Client: What is the target, and where does the binder sit?

Consultant: It is a DinB-like domain-containing protein from Gemmatimonadota. The site spans histidine-bearing and aromatic helical surfaces and the neighbouring loops.

Client: The target sequence is: MDARIAPLLDILKLNTRLFLNCLDGVDDETAQRRPGDSINNMTFIALHLVDARCYLARYVGLDHENPYKHLEDVTSIDEMEEFPALAELRAAWSDVSERLVARFPALSDAVLGNESAQQFPVDDGTVLGGIAFLLEHEAFHIGQLALLRKHFGLGAMSYPG

The starting design, a 63-residue minibinder, is: MRAFRYIKKFYEKKYGEASDEEVERFIREMAREYGIEGDTVEELAEKLLEKFGFLMKEYIILN

Structure prediction before any mutation:
Amino acid sequence: MDARIAPLLDILKLNTRLFLNCLDGVDDETAQRRPGDSINNMTFIALHLVDARCYLARYVGLDHENPYKHLEDVTSIDEMEEFPALAELRAAWSDVSERLVARFPALSDAVLGNESAQQFPVDDGTVLGGIAFLLEHEAFHIGQLALLRKHFGLGAMSYPG
Amino acid sequence: MRAFRYIKKFYEKKYGEASDEEVERFIREMAREYGIEGDTVEELAEKLLEKFGFLMKEYIILN
Repeated sequence: MDARIAPLLDILKLNTRLFLNCLDGVDDETAQRRPGDSINNMTFIALHLVDARCYLARYVGLDHENPYKHLEDVTSIDEMEEFPALAELRAAWSDVSERLVARFPALSDAVLGNESAQQFPVDDGTVLGGIAFLLEHEAFHIGQLALLRKHFGLGAMSYPG
Repeated sequence: MRAFRYIKKFYEKKYGEASDEEVERFIREMAREYGIEGDTVEELAEKLLEKFGFLMKEYIILN
């Protein structure tokens, strides 16, 4: 395993747990409530996180199909006709996450050094830089889930460990 | 016109309601800035999404 991937794999595993911890005890009715007209609900943010992990899977060379690809052009919560259940989102998250955990140790120095086709807002324009950004992106949205969890009276998200 | 409409959503979130002509001008200017070539506005839009689509989606979602 490339030494630079080890801390990123640890963050991937941490974010896997924190996503699930944010949703623990949350029912679909609560998750689909909006705290205000300009705020996304928990379900939409969770869907975005699943979508982003499926993107990350393809970005690192997995042939992983996003079960929500029929929603890939939905960019606003107001365009949603019906929300997926959290149980489905948890299952999809766990599935892609297991594949990513297996994939990360196999990423070679050569692959990590390739130029990233997608431009991310980080100085490192390689695949390694893109992975780091995408994990930071996850933490940002997990923070939104944790905030909404607290807002709806479900308590703070628990760090495992 | 899928790619075009996607970029129009991004543009309108960032700059306000816009005509198709304004969005076309934006697409052509971005393509020129990044050395992206294509025969049609839709082809240019598709290539722009390959390079910037993740960030455009993120911008729309956050705003």

Consultant: That design uses helix 1 to meet the target around Asp73, and helix 3 to reach target His137 and the Gln119 loop. All structures and outcomes here come from prediction, with no binding measured.

Client: What's the binding outcome of p.Lys51Leu + p.Leu55Ser in the binder?

Consultant: A predicted reduction. In helix 3, Leu51 keeps the backbone hydrogen bond to target Gln119 and adds packing there. Ser55 trades leucine's contacts with target Pro121 and Phe133 for a hydrogen bond to Gln119's backbone. Neither substitution can be blamed individually.

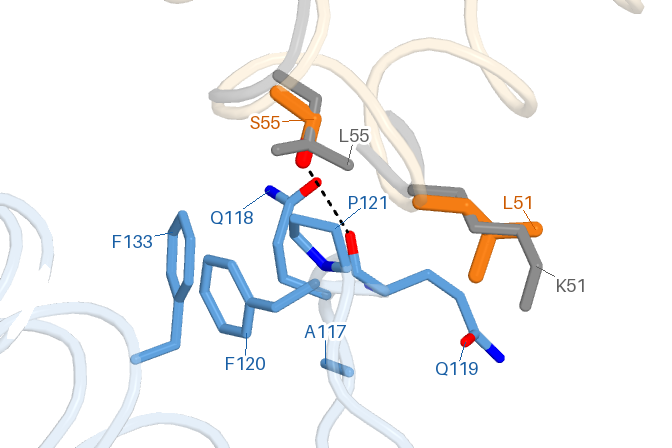
p.Lys51Leu + p.Leu55Ser near target Gln119, Pro121 and Phe133, with old side chains gray, new ones orange and target residues blue. These views use one predicted model apiece and draw its polar contacts as dashes; the text follows the consensus of the predictions, so the two can differ.

Client: Does the p.Leu62Arg variant bind less well than the running best?

Consultant: No, it is predicted to bind better, and becomes the running best. At the end of helix 3, arginine lies against target Phe140 as leucine did, while helix 1 gains packing on target Asp73 and Thr75. Arginine's long stem may preserve the nonpolar contact while its tip tolerates water.

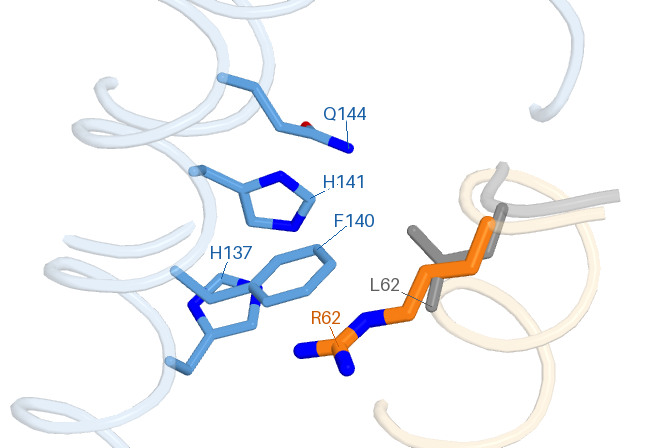
p.Leu62Arg beside target His137 and Phe140.

Client: Is p.Phe52Met a stronger or weaker binder than the running best?

Consultant: Weaker, in the model. This helix 3 position keeps its backbone hydrogen bond to target Gln118 but stops packing against Gln119. Flexible methionine may settle there less readily than the ring.

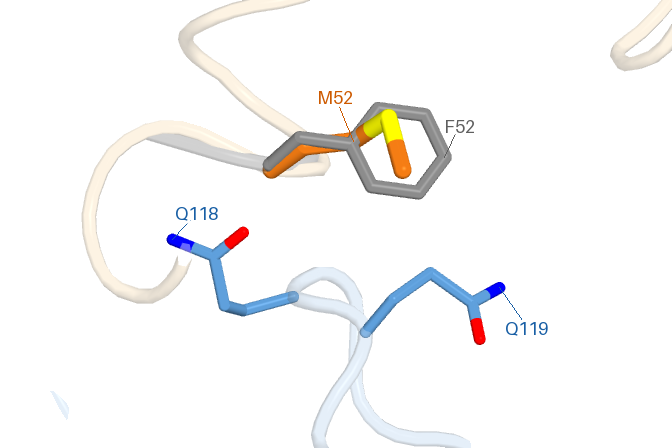
p.Phe52Met beside target Gln118 and Gln119.

Client: State how p.Arg2Asn alters the interaction with the target.

Consultant: The predicted interaction is diminished. Arg2, in helix 1, forms salt bridges with target Glu72 and Asp73. Asparagine makes no lasting contact, probably because it is short and uncharged.

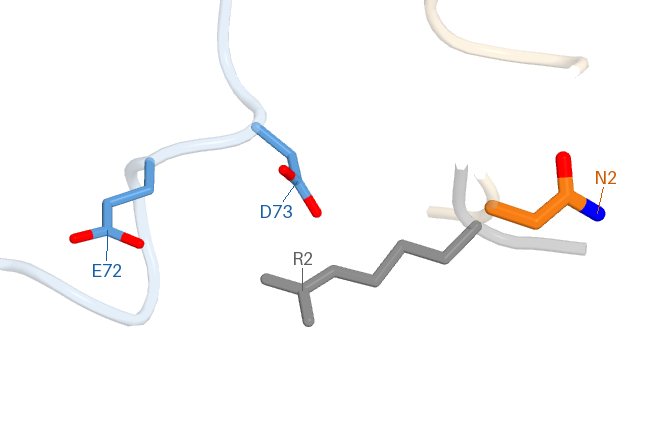
p.Arg2Asn opposite target Glu72 and Asp73.

Client: What's the outcome of p.Lys9Phe?

Consultant: A large predicted reduction. Lys9, in helix 1, hydrogen-bonds to target Thr75 and the Asp73 backbone, and forms a salt bridge with Glu79. Phenylalanine only rests against target Thr75 and Ser76, so the lost polar links are the likely cost.

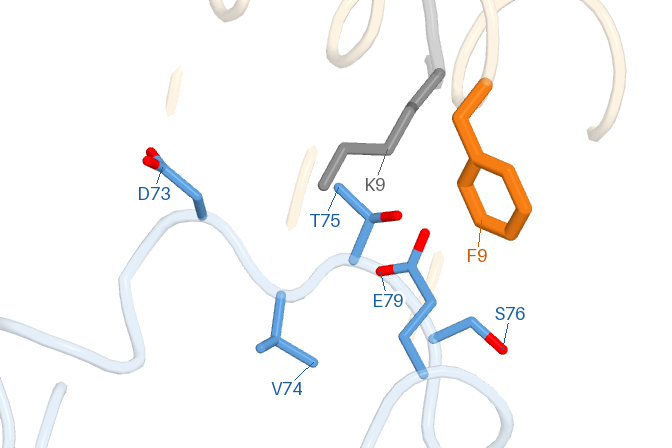
p.Lys9Phe near target Thr75, Ser76 and Glu79.

Client: Does p.Ile61Leu bind less well than the running best?

Consultant: Yes, less well by prediction. Late in helix 3, leucine keeps the backbone hydrogen bond to target Asn40 but shifts its packing from His48 to Phe44 and Thr75. Binder Arg62 also leaves target Phe140. Despite gains elsewhere, isoleucine's branching seems to fit better.

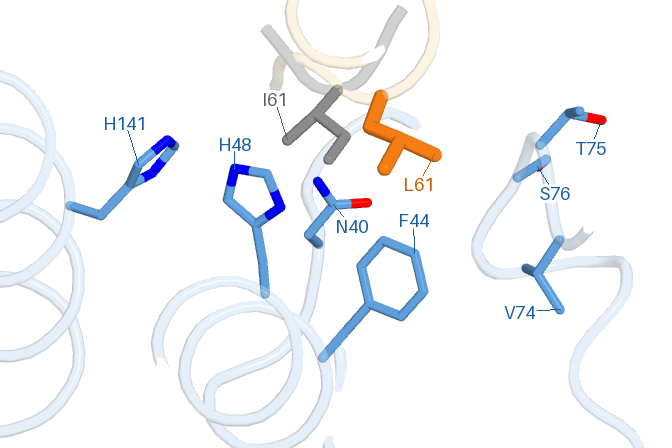
p.Ile61Leu among target Phe44, His48 and Thr75.

Client: Is p.Lys9Gln stronger or weaker?

Consultant: Much weaker, as modelled. Glutamine hydrogen-bonds to target Thr75 and Glu79, but loses the salt bridge and the bond to Asp73's backbone. Together with the phenylalanine result, this suggests that the position needs positive charge.

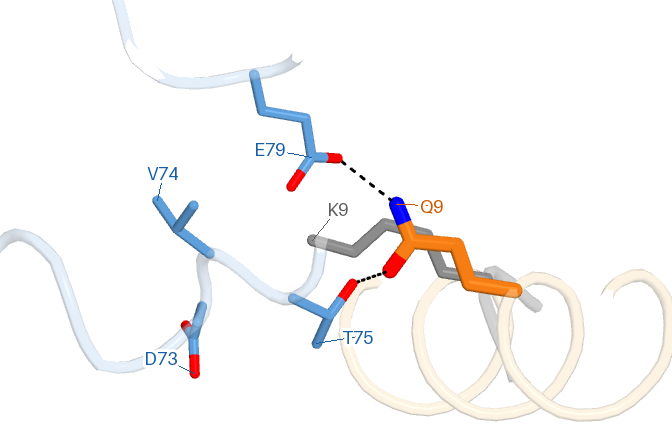
p.Lys9Gln near target Asp73, Thr75 and Glu79.

Client: How does p.Phe54Leu + p.Glu58Pro alter the interaction?

Consultant: It is greatly diminished in the prediction, with no reliable placement of the binder. In helix 3, Phe54 otherwise nestles among target residues including Ala52, Tyr55, Leu134 and His137, while Glu58 hydrogen-bonds to target His48, His137 and His141. Leucine fills less space and proline disrupts helices, so either could be responsible.

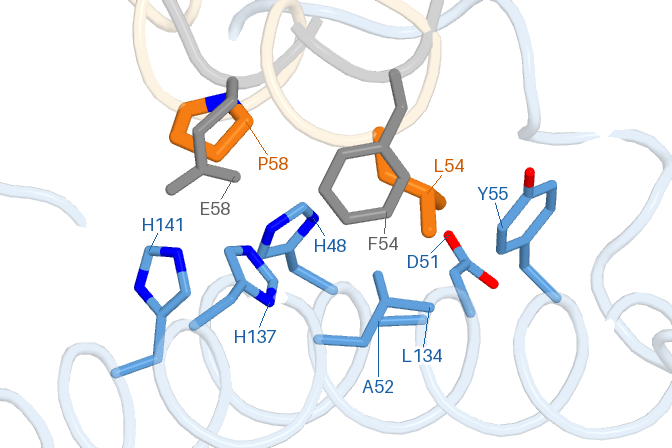
p.Phe54Leu + p.Glu58Pro with target His48, Tyr55, Leu134 and His137.

Client: What's the outcome of p.Leu55Phe + p.Lys57Arg?

Consultant: A computed reduction. Phe55 keeps target Pro121 but loses Phe133. Arg57, also in helix 3, retains the salt bridge to target Asp51 and adds a hydrogen bond to Val74's backbone. Binder Lys9 loses contacts too, so the added bulk may shift the fit.

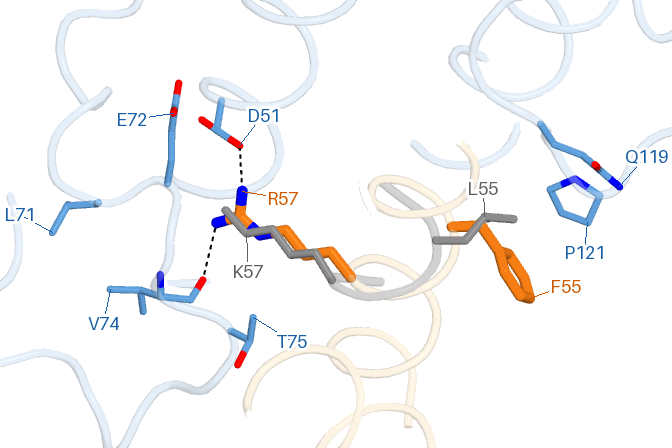
p.Leu55Phe + p.Lys57Arg near target Asp51, Val74 and Pro121.

Client: Does p.Tyr6Leu + p.Glu58Leu bind less well?

Consultant: Yes, it is expected to. In helix 1, Tyr6 lies against target Asp73 and Thr75, whereas leucine only grazes Thr75. Leu58 still touches target His137 but cannot hydrogen-bond to the histidines. This round doesn't separate the two changes.

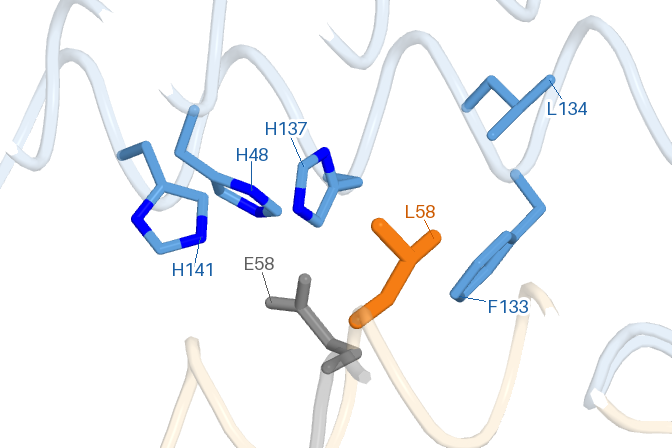
p.Glu58Leu near target His48, His137 and His141.

Client: Is p.Leu55Ala + p.Ile60Met stronger or weaker?

Consultant: Stronger, by prediction, so both carry forward. Ala55 gives up leucine's packing and only brushes the target's Gln119 loop. Met60, in helix 3, keeps contact with target Thr75. Binder Lys9 gains packing on target Glu79, and binder Ile61 on target Phe44. The pair may seat the binder better, though neither earns sole credit.

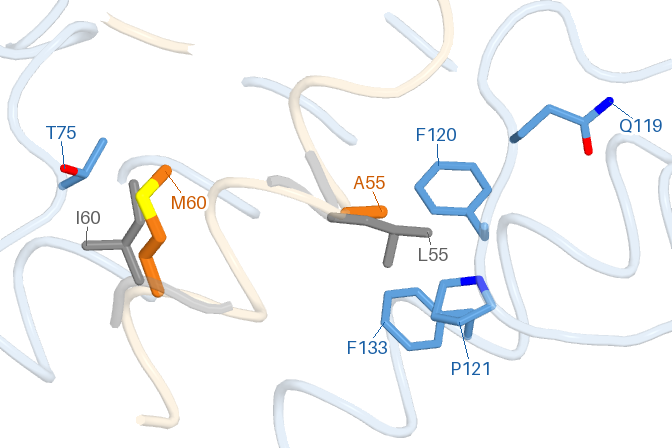
p.Leu55Ala + p.Ile60Met near target Thr75, Pro121 and Phe133.

Client: State how p.Tyr6Phe + p.Glu58Ala alters the interaction.

Consultant: The modelled interaction is enhanced, making this the running best. Phe6 keeps the ring against target Asp73 and Thr75. Ala58 gives up the histidine hydrogen bonds, and the binder's backbone bonds to target Gln118 vanish, while binder Arg62 gains target His137. The contacts don't readily explain the improvement. One possibility is that burying glutamate costs more than its bonds repay, and that alanine fits where leucine crowds.

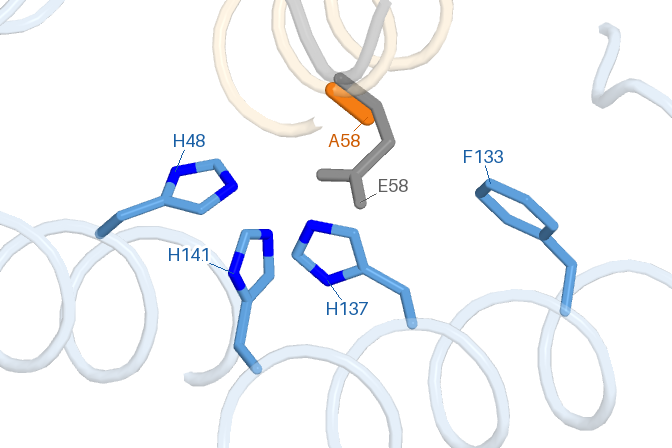
p.Glu58Ala near target His48, Phe133 and His137.

Client: What's the outcome of p.Lys57Gln?

Consultant: A large predicted reduction. Glutamine keeps lysine's hydrogen bond to the target's Glu72 backbone and adds one to Val74, but loses the Asp51 salt bridge. Neutral hydrogen bonds apparently cannot replace that charge pair.

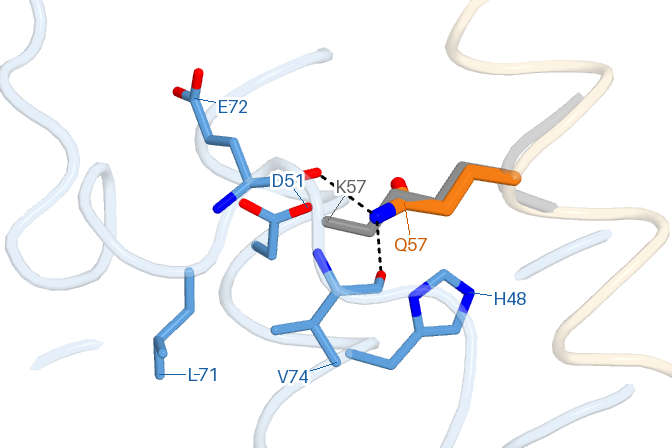
p.Lys57Gln near target Asp51, Glu72 and Val74.

Client: Does p.Lys57Ile + p.Met60Arg bind less well?

Consultant: Yes, far less well in the model, which finds no dependable docking. Isoleucine cannot pair with target Asp51, and arginine puts a charge where methionine meets target Thr75. Both may contribute.

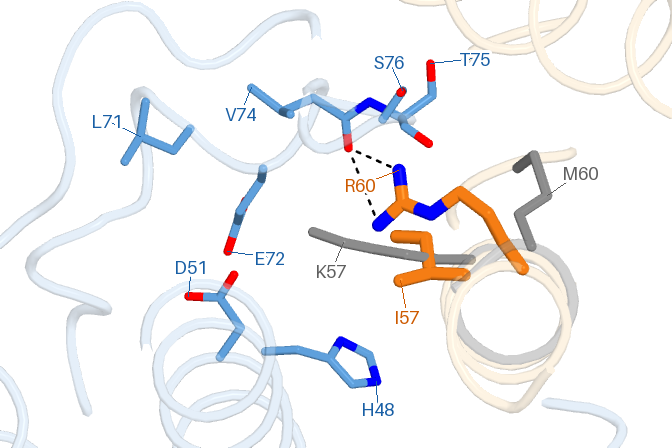
p.Lys57Ile + p.Met60Arg with target Asp51, Glu72 and Thr75.

Client: Is p.Phe52Leu stronger or weaker?

Consultant: Neither: it is predicted to be about on par, and the running best keeps Phe52. Leucine preserves the packing against target Gln119 that methionine lost, suggesting that this contact matters more than an aromatic ring.

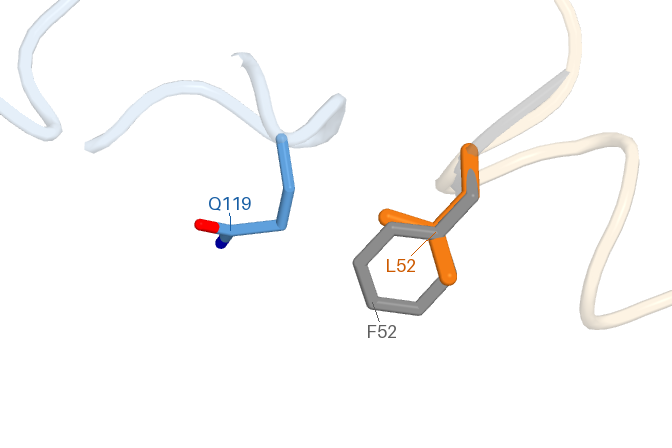
p.Phe52Leu beside target Gln119.

Client: How does p.Arg2Lys + p.Phe52Pro alter the interaction?

Consultant: The predicted interaction is sharply diminished, and the binder's position becomes uncertain. Lysine keeps the charge that arginine offers target Glu72 and Asp73, with less reach. Proline removes the ring against target Gln119 and may distort helix 3. It is the likelier cause, but is not isolated here.

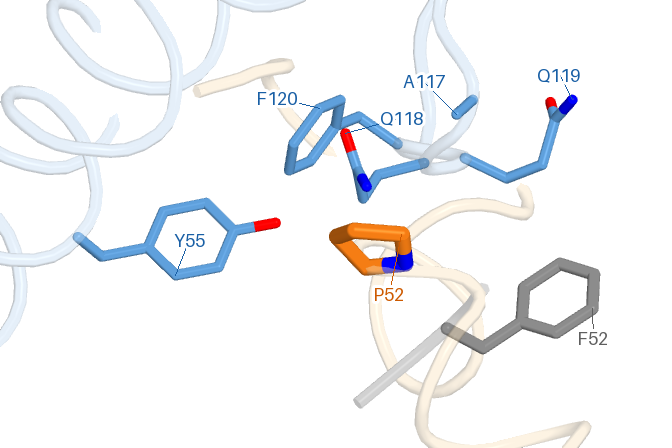
p.Phe52Pro near target Gln118 and Gln119, with the variant laid onto the earlier design's pose.

Client: What's the outcome of p.Lys51Asn + p.Met60Gln?

Consultant: A large computed reduction, without a trustworthy pose. Lys51 pairs its backbone with target Gln119 and packs against it, while Met60 rests on target Thr75. The polar amides may serve these packing roles poorly, though their effects can't be separated.

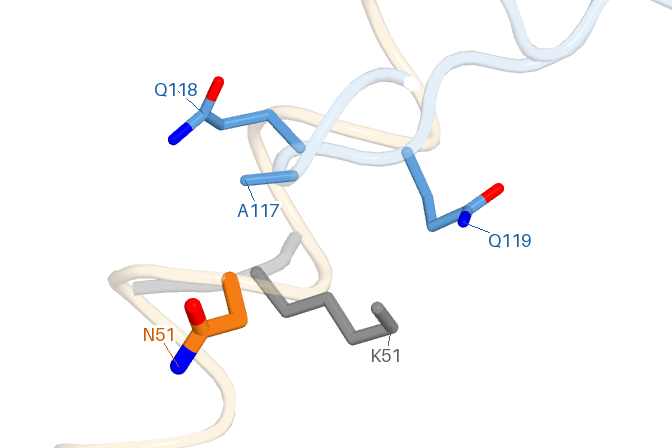
p.Lys51Asn near target Gln118 and Gln119, with the variant overlaid on the earlier design's pose.

Client: Does p.Lys57Ile alone bind less well?

Consultant: Yes, less well by prediction. Isoleucine loses the links to target Asp51 and Glu72 and only skims nearby residues, while helix 1 sheds some packing. The drop is smaller than when p.Met60Arg accompanies it, suggesting that arginine adds its own penalty there.

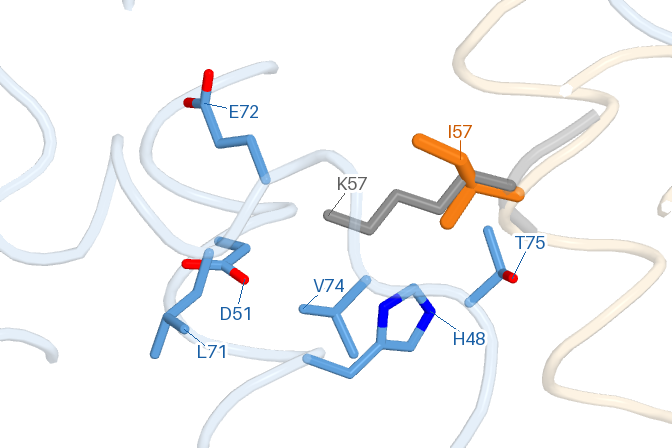
p.Lys57Ile near target Asp51, Glu72 and Val74.

Client: Which design is best overall?

Consultant: The one carrying p.Tyr6Phe + p.Leu55Ala + p.Glu58Ala + p.Ile60Met + p.Leu62Arg. It is predicted to bind far better than the start, with a confidently modelled interface.

Its sequence is: MRAFRFIKKFYEKKYGEASDEEVERFIREMAREYGIEGDTVEELAEKLLEKFGFAMKAYMIRN

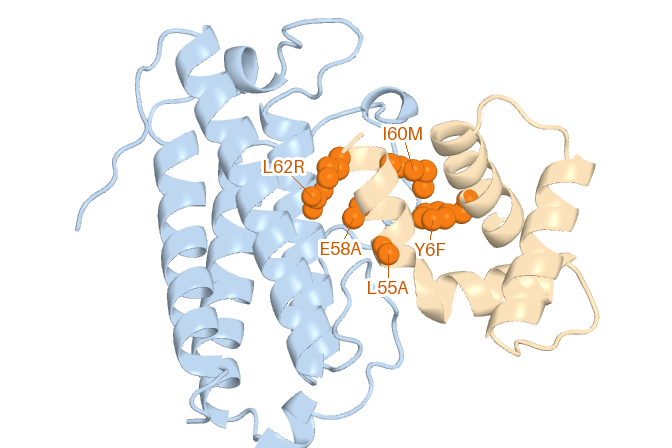
The final complex, with the target pale blue, the binder pale orange and side chains that differ from the start as orange spheres.

Client: What does this target want from a binder?

Consultant: The predictions favor positive charges facing its acidic residues: binder Arg2 at target Glu72 and Asp73, Lys9 at target Glu79, and Lys57 at target Asp51. Binder Arg62 also suits the site, lying against target His137 and Phe140 and, in the final model, pairing with Glu136.

They also favor well-fitted nonpolar packing: binder Phe54 among target Ala52, Tyr55, Leu134 and His137, Ile61 against target Phe44 and His48, a ring at position 6 and methionine at 60 against target Thr75, and phenylalanine or leucine at 52 against target Gln119. Alanine is accommodated at binder positions 55 and 58, although the evidence for those, and for 6, 54 and 60, comes from paired substitutions.

The predictions argue against neutral replacements at binder positions 2, 9 and 57, even ones that form hydrogen bonds. More tentatively, they disfavor proline in helix 3, polar or charged side chains at 60, and replacing Lys51.